Researcher: A tyrosine on a helix marks this site on a BolA family protein from Halobacteria. The binder is an antibody Fv, numbered sequentially along each chain.

Target: MDSAEVEAQIESEIPDATATVSLPRTPDENHEDSHFAAVIVSPAFENKSLVEQHELVYDALGDAMTTEIHALEMKTYTPDEYDQTASVE

Starting design: VH: QVQLVQSGAEVKKPGSSVKVSCKASGGSFSIYAMHWVRQAPGQGLEWMGEIFPAYGQTDYNQRFKGRVTITADESTSTAYMELSSLRSEDTAVYYCARALSPYYRGVLDIWGQGTLVTVSS VL: DIVMTQTPLSLSVTPGQPASISCRSSQSLLNIFGDYSLHWYLQKPGQSPQLLIYEASNRASGVPDRFSGSGSGTDFTLKISRVEAEDVGVYYCMQYLEFVITFGQGTKLEIK

The predicted pose of the binder on its target:
Amino acid sequence: MDSAEVEAQIESEIPDATATVSLPRTPDENHEDSHFAAVIVSPAFENKSLVEQHELVYDALGDAMTTEIHALEMKTYTPDEYDQTASVE
Amino acid sequence: QVQLVQSGAEVKKPGSSVKVSCKASGGSFSIYAMHWVRQAPGQGLEWMGEIFPAYGQTDYNQRFKGRVTITADESTSTAYMELSSLRSEDTAVYYCARALSPYYRGVLDIWGQGTLVTVSS
Amino acid sequence: DIVMTQTPLSLSVTPGQPASISCRSSQSLLNIFGDYSLHWYLQKPGQSPQLLIYEASNRASGVPDRFSGSGSGTDFTLKISRVEAEDVGVYYCMQYLEFVITFGQGTKLEIK
């Protein structure tokens, strides 16, 4: 599974989601490209705890979380929260 | 308020194994990365590895060449680090440390009190 | 491995004076989130390490505002605007960008 496939699966399963997925760390000769980092923005995260938001992403990825993805680091945002990070000034 | 309490000091012979425990209390355990860091006497900090308890995902410092095993038991909120084939160079204080948040997985916020492991013949 | 180099390795400061500790990495520490994966810890004598600064410039909870972090790319600085007696100990920088996480060698701060 590559970053684009992880993005597409998150975006297809979570309502109105935008996912940006890439590698969290510089690969080396001993590590595979199965470590991912994600920034995920969706109104589906509104009024949810951090745990609930992470569980939504796991549900969206399904079996891939235990079979194809070795690690997923992520930041989850509501659209309003994300606008605040982008509007820092 | 989260606290990490580690098992007591141990004296071991070369070639044996040690398993250090780290019990979290006062907060969530499963979605916070738990790290293990050691410090030999008079020396700096050395990262050993991490676990993400909810998914059992681990990463290890290759310098230990597979001698380290990190596990977690969500039901008791306890992480474990086992170091096998002990050498005198493994004499150190072993710390557990919990991530600041699920977002800041590599930011070591809460530290245990440390466990002295002495390896001598 | 990313090599983390601290300077100086030892620092002796008159109380009330500023102190500055440098940390240099062998490659950029910019992560995918647009943050620098560079963190600062203090180990006071006889204690466990404690978090001071995360992601180059954010003070951890309870850390006095006389501590500040700055820098980008490969060059980072921890500053103490006015050193106090409780600031003695060994300061470490750490990176969490590479799979093998590494610390700097430490900088021992003493009061003279």
């Amino acid at each position: 599974m590559d970053s684009a496939e992880v993005e597409a699966q998150i975006e297809s399963e979570i309502p109105d989601a935008t996912a940006t997925v890439s590698l969290p760390r510089t690969p080396d000769e001993n590590h595979e490209d199965s470590h991912f980092a994600a920034v995920i923005v969706s109104p589906a995260f509104e009024n949810k705890s951090l745990v609930e938001q992470h569980e939504l992403v796991y549900d969206a990825l399904g079996d891939a979380m235990t079979t194809e993805i070795h690690a997923l680091e992520m930041k989850t945002y509501t659209p309003d929260e994300y606008d605040q990070t982008a509007s820092v000034e | 308020q989260v606290q990490l309490v580690q098992s007591g000091a141990e004296v071991k012979k070369p070639g044996s194994s040690v398993k250090v425990s780290c019990k979290a209390s006062g907060g969530s355990f499963s979605i916070y990365a738990m790290h293990w860091v050691r410090q030999a006497p008079g020396q700096g900090l050395e990262w050993m590895g991490e676990i993400f308890p909810a998914y059992g995902q681990t990463d290890y410092n290759q310098r230990f060449k597979g001698r380290v095993t990190i596990t977690a038991d969500e039901s008791t909120s306890t992480a474990y680090m086992e170091l096998s084939s002990l050498r005198s160079e493994d004499t150190a204080v072993y710390y557990c440390a919990r991530a600041l948040s699920p977002y800041y997985r590599g930011v070591l916020d809460i530290w245990g009190q440390g466990t002295l492991v002495t390896v001598s013949s | 491995d990313i090599v983390m180099t601290q300077t100086p390795l030892s620092l002796s400061v008159t109380p009330g004076q500023p102190a500055s500790i440098s940390c240099r990495s062998s490659q950029s520490l910019l992560n995918i989130f647009g943050d620098y994966s560079l963190h600062w810890y203090l180990q006071k004598p006889g204690q466990s390490p404690q978090l001071l600064i995360y992601e180059a410039s954010n003070r951890a909870s309870g850390v006095p505002d006389r501590f500040s972090g700055s820098g980008s790319g490969t060059d980072f600085t921890l500053k103490i605007s006015r050193v106090e007696a409780e600031d003695v100990g060994v300061y470490y920088c750490m990176q969490y960008l590479e799979f093998v996480i590494t610390f700097g060698q430490g900088t021992k701060l003493e009061i003279k």

Modeller: None of these binders has been made or assayed, so structures and outcomes alike are predictions.

Researcher: VH Q57 rests against target H70 and hydrogen-bonds to its backbone. What does Q57T do to binding?

Modeller: It impairs predicted binding, and no reliable pose emerges. Threonine is probably too short to reach that backbone. The starting design remains our reference, the best so far.

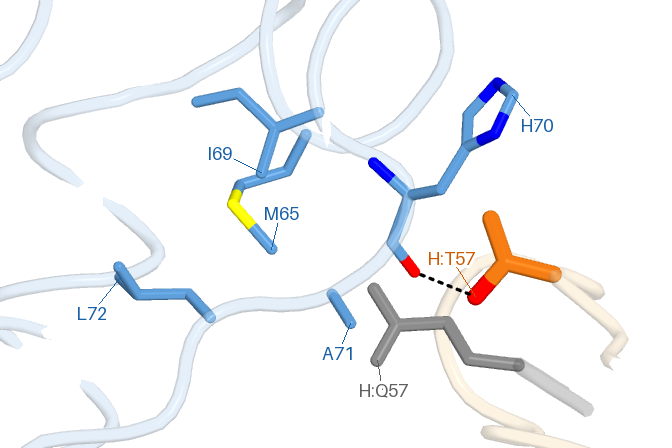
VH Q57T near target M65 and I69 to L72, with the old side chain gray, the new one orange and target residues blue. Here and below, any dashes link polar atoms that lie close in one sampled model; a bond that most other predictions lack is treated as absent in the text.

Researcher: VL I32 touches target S22 and A37. Is I32L a gain or a loss?

Modeller: Seemingly a wash, so it is dropped. Leucine is modelled against target L23 instead, and VH D59 loses its hydrogen bond to target H35.

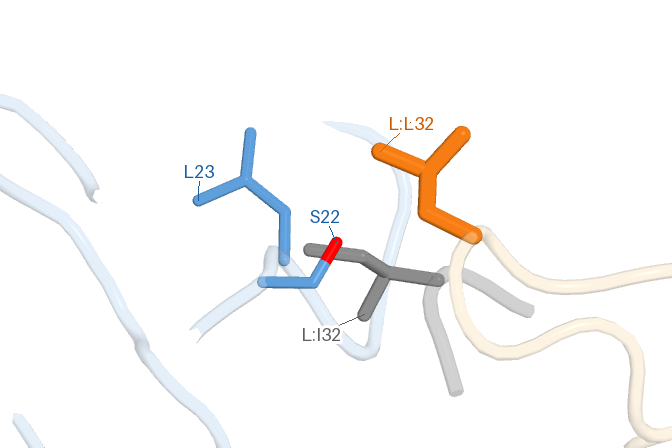
VL I32L near target S22 and L23, with the old binder overlaid on the new pose.

Researcher: VH P102 sits against target L50 and H54. Is P102W neutral?

Modeller: No, it is predicted to be detrimental, leaving the pose uncertain. Tryptophan may crowd the helix, and proline's rigidity may help shape CDR-H3.

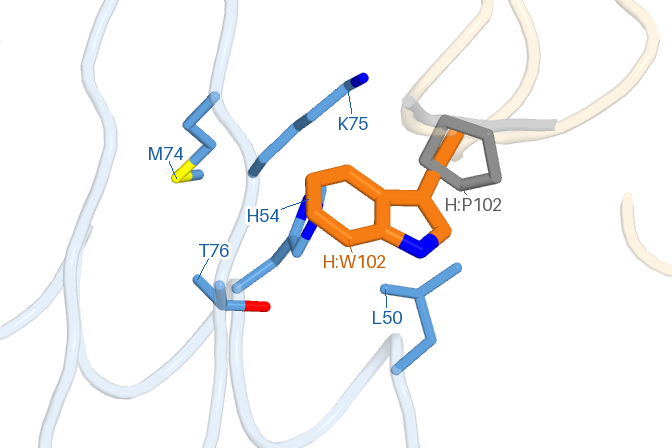
VH P102W overlaid on the earlier pose, near target L50, H54 and M74 to T76.

Researcher: VH Y103 contacts target L50, M74 and K75, while VL F33 covers target A37, V39, M74 and K75. Does pairing VH Y103R with VL F33R favour binding?

Modeller: The prediction strongly disfavours it and gives no dependable pose. Positive charges probably suit this largely nonpolar patch beside a lysine poorly, though neither mutation is isolated.

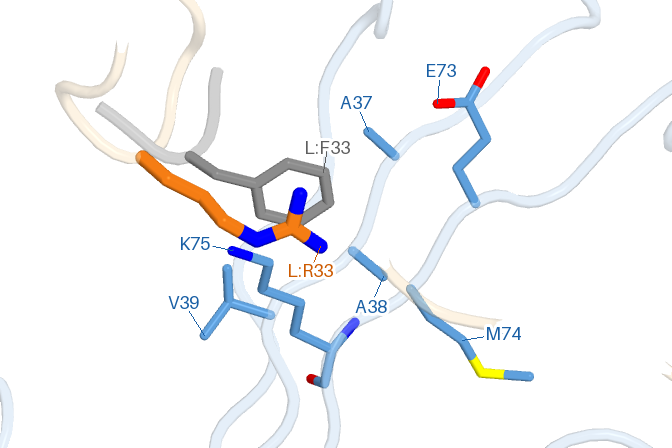
VL F33R overlaid on the earlier pose, near target A37 to V39 and E73 to K75.

Researcher: VH R105 lies against target E73, and VL F99 against target R25, H31 and H35. Does VH R105T with VL F99L weaken binding?

Modeller: Yes, predicted binding falls and the pose is unresolved. Either smaller side chain could be giving up useful contact.

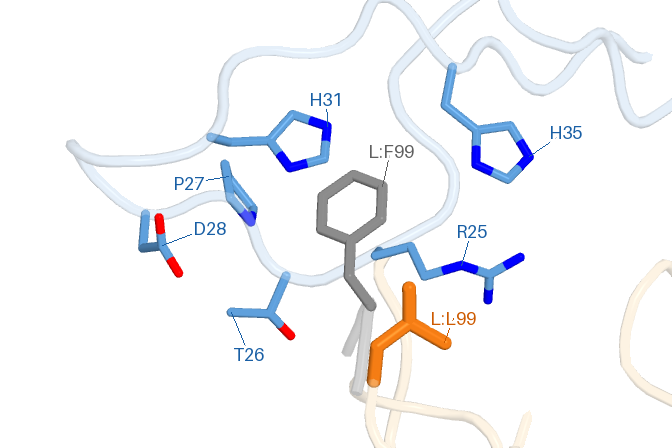
VL F99L near target R25 to D28, H31 and H35.

Researcher: With VH R105T alone, replacing that neighbour of target E73, is binding tighter or looser than the reference?

Modeller: Looser, as computed, again without a trustworthy pose. Arginine's reach and charge plausibly suit the glutamate. This mutation suffices for a loss, leaving the effect of VL F99L unknown.

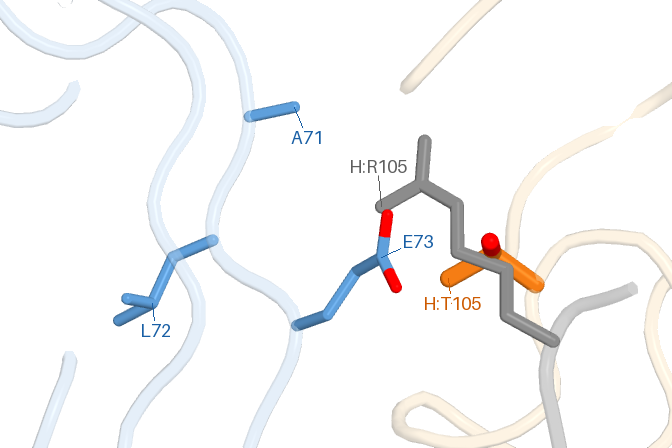
VH R105T near target A71, L72 and E73.

Researcher: VH T58 hydrogen-bonds through its backbone to target H70. What does T58N do?

Modeller: It leaves predicted binding unchanged. The bond persists, presumably because it needs no particular side chain. VH R105 gains a hydrogen bond to the target L72 backbone, but the reference stands.

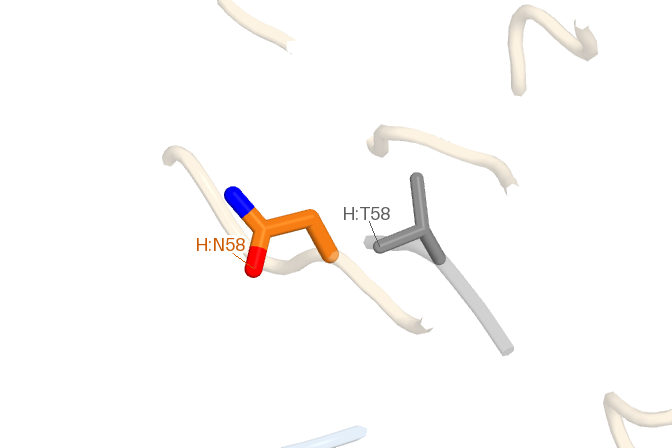
VH T58N, with no target residue near enough to draw.

Researcher: VH A54 has no steady target contact. Is A54K a gain or a loss?

Modeller: A predicted gain, and it becomes the reference. Lysine forms a salt bridge with target E55 and lies along target Y58, so both its charge and length probably help. VH R105 bonds to the target L72 backbone, while VL F99 leaves target R25.

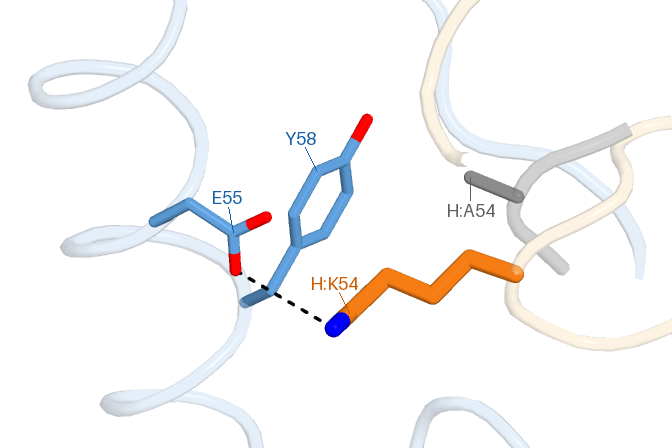
VH A54K near target E55 and Y58.

Researcher: VH Y55 now contacts target Y58, M65 and T66, and VL L97 touches target R25. Is VH Y55Q with VL L97W neutral?

Modeller: No, it is predicted to be highly detrimental. Glutamine loses target Y58, tryptophan finds no lasting contact, and the pose shifts. VH Q57 and R105 lose hydrogen bonds to the target backbone. Lost aromatic packing may contribute, but so may tryptophan's bulk.

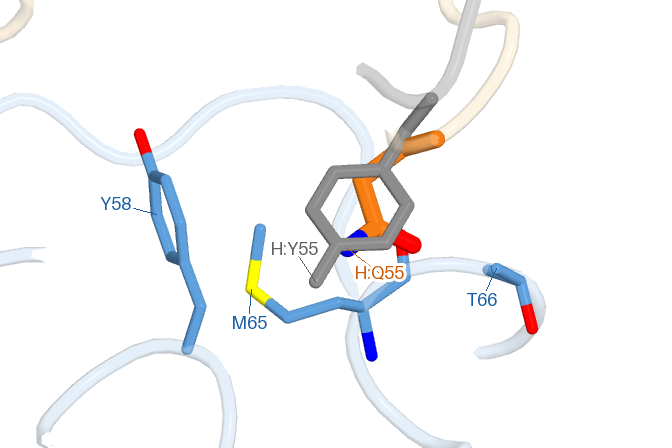
VH Y55Q near target Y58, M65 and T66.

Researcher: VH S28 grazes target V51, and VH K54 engages target E55 and Y58. Do VH S28Y and K54Y together favour binding?

Modeller: They heavily disfavour it in the prediction, and no clear pose results. Removing the salt bridge is a likely cause, although VH S28Y may share the blame.

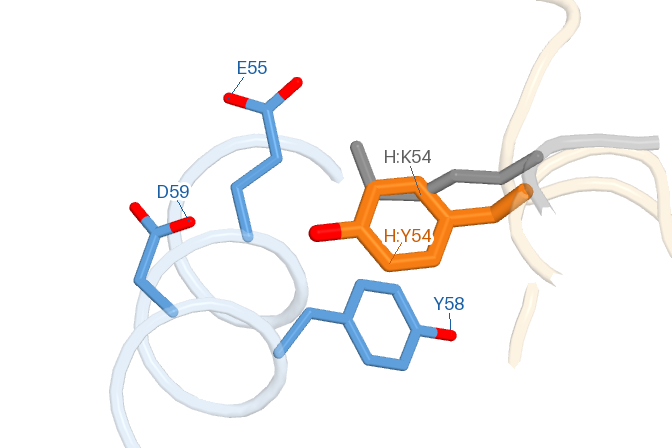
VH K54Y near target E55, Y58 and D59.

Researcher: VH I31 touches target V51 and Y58, while VL F33 spans target A37 to V39 and E73 to K75. Does VH I31Y with VL F33N weaken binding?

Modeller: Yes, it is expected to. Tyrosine meets target E55 and Y58, while VH K54 loses its packing there. Asparagine hydrogen-bonds to target S22 but abandons the patch under the old ring. That may be the main cost, though this step cannot separate the mutations.

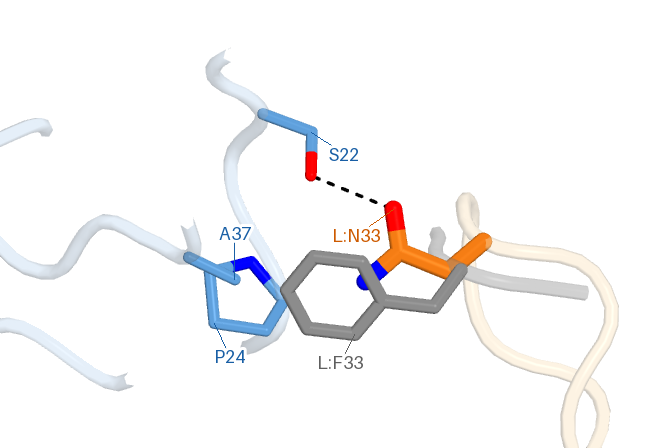
VL F33N near target S22, P24 and A37, with the old binder overlaid on the new pose.

Researcher: VL I32 currently rests on target P24 and A37. Is I32V tighter or looser?

Modeller: Tighter, by prediction, and it is carried forward. Valine only brushes target S22, P24 and A37. Elsewhere, VH D59 gains a salt bridge with target R25 and packing against target H35, and VL E55 pairs with target K75. The benefit may therefore be indirect.

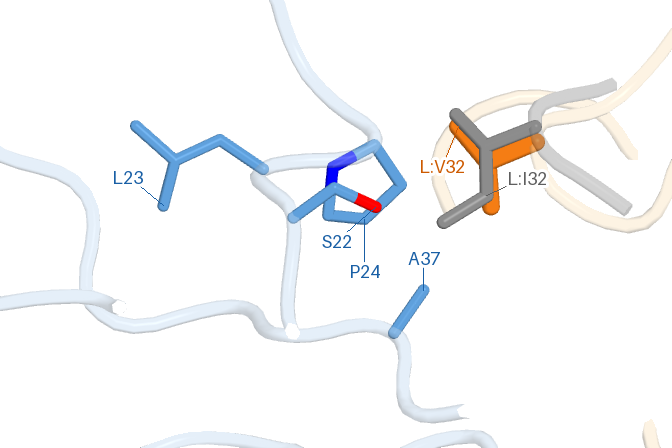
VL I32V near target S22 to P24 and A37.

Researcher: VH Y103 contacts target L50 and K75 and hydrogen-bonds to the target T76 backbone. VL L97 now has no stable contact. What does VH Y103D with VL L97V do?

Modeller: It greatly enhances predicted binding, and both mutations join the reference. Aspartate keeps the packing on target L50 and K75 and hydrogen-bonds to target H54, while valine stays clear of the target. A carboxylate plausibly suits a spot between histidine and lysine, but neither mutation can be credited alone.

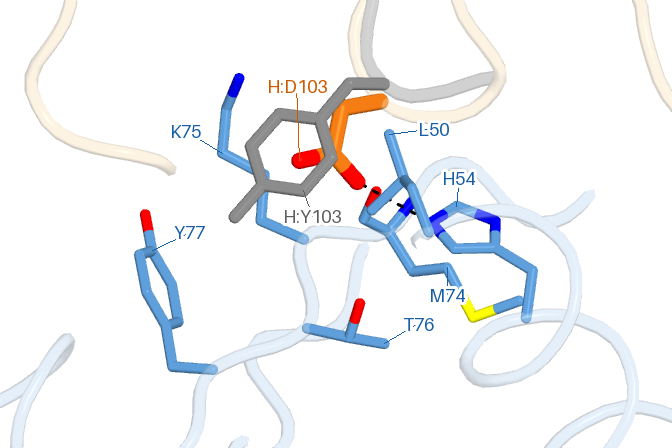
VH Y103D near target L50, H54 and M74 to Y77.

Researcher: VL V32 now sits against target P24. Is V32L a gain or a loss?

Modeller: Neither, as modelled, so valine stays. Leucine adds target S22 and A37, while VL F99 loses target R25. Leucine has now matched both isoleucine and valine in different backgrounds, and the contacts offer no simple size rule.

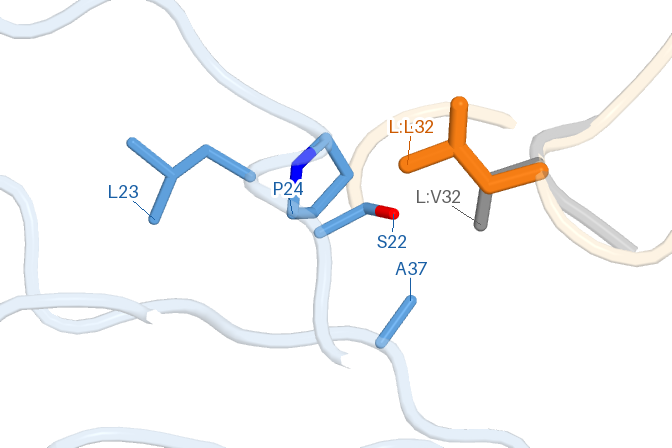
VL V32L near target S22 to P24 and A37.

Researcher: VH Y104 just skims target K75. Is Y104D neutral?

Modeller: Yes, neutral in the prediction, and it is not kept. Both the new aspartate and VL D35 form salt bridges with target K75. That lysine already pairs with VL E55, so extra partners may barely repay the cost of shedding water.

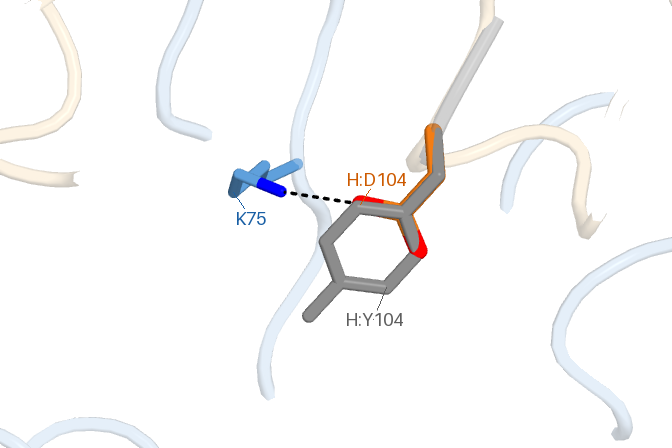
VH Y104D near target K75.

Researcher: In the reference, VL D35 makes only glancing contact with target K75. Does D35W favour binding or disfavour it?

Modeller: Neither, the prediction suggests, so aspartate stays. Tryptophan makes no consistent contact, probably leaving its bulk unused. VH D103 gains a backbone hydrogen bond to target K75 without evident benefit.

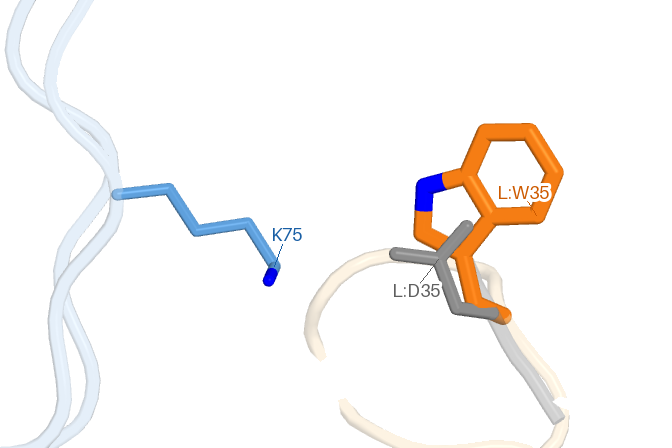
VL D35W near target K75.

Researcher: Which design comes out best overall?

Modeller: The one carrying VH A54K and Y103D with VL I32V and L97V. It is predicted to bind far better than the start, with a confidently modelled interface.

Final design: VH: QVQLVQSGAEVKKPGSSVKVSCKASGGSFSIYAMHWVRQAPGQGLEWMGEIFPKYGQTDYNQRFKGRVTITADESTSTAYMELSSLRSEDTAVYYCARALSPDYRGVLDIWGQGTLVTVSS VL: DIVMTQTPLSLSVTPGQPASISCRSSQSLLNVFGDYSLHWYLQKPGQSPQLLIYEASNRASGVPDRFSGSGSGTDFTLKISRVEAEDVGVYYCMQYVEFVITFGQGTKLEIK

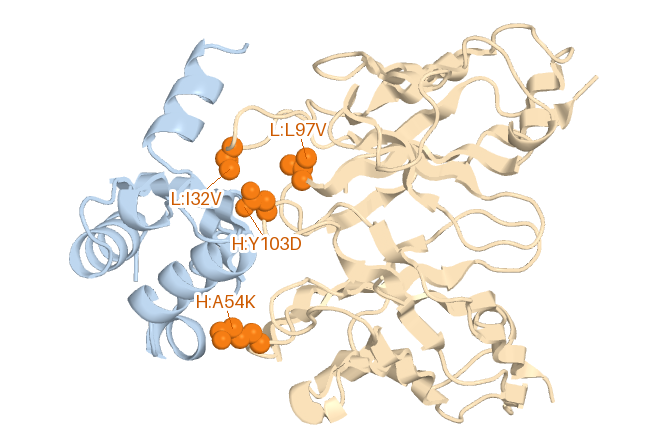
The final complex, with the target pale blue, the binder pale orange and side chains that differ from the start as orange spheres.

Researcher: What does this target want from a binder?

Modeller: Along the helices, the predictions favour a long, positive side chain at VH 54 for target E55, with VH F52 and Y55 providing aromatic packing around target Y58. Near target L50 and H54, they favour compact VH P102 and, at least alongside VL V97, aspartate at VH 103.

Across the strands and adjoining loop, the favoured design keeps aromatic VL F33 and F99, with VH Q57 and R105 long enough to hydrogen-bond to the target backbone. Acidic VH D59 and VL E55 meet target R25 and K75.

The predictions argue against threonine at VH 57 or 105 and tryptophan at VH 102. Paired mutations also caution against polar replacements for VL F33 or VH Y55, and further acidic partners for target K75 bring no expected gain.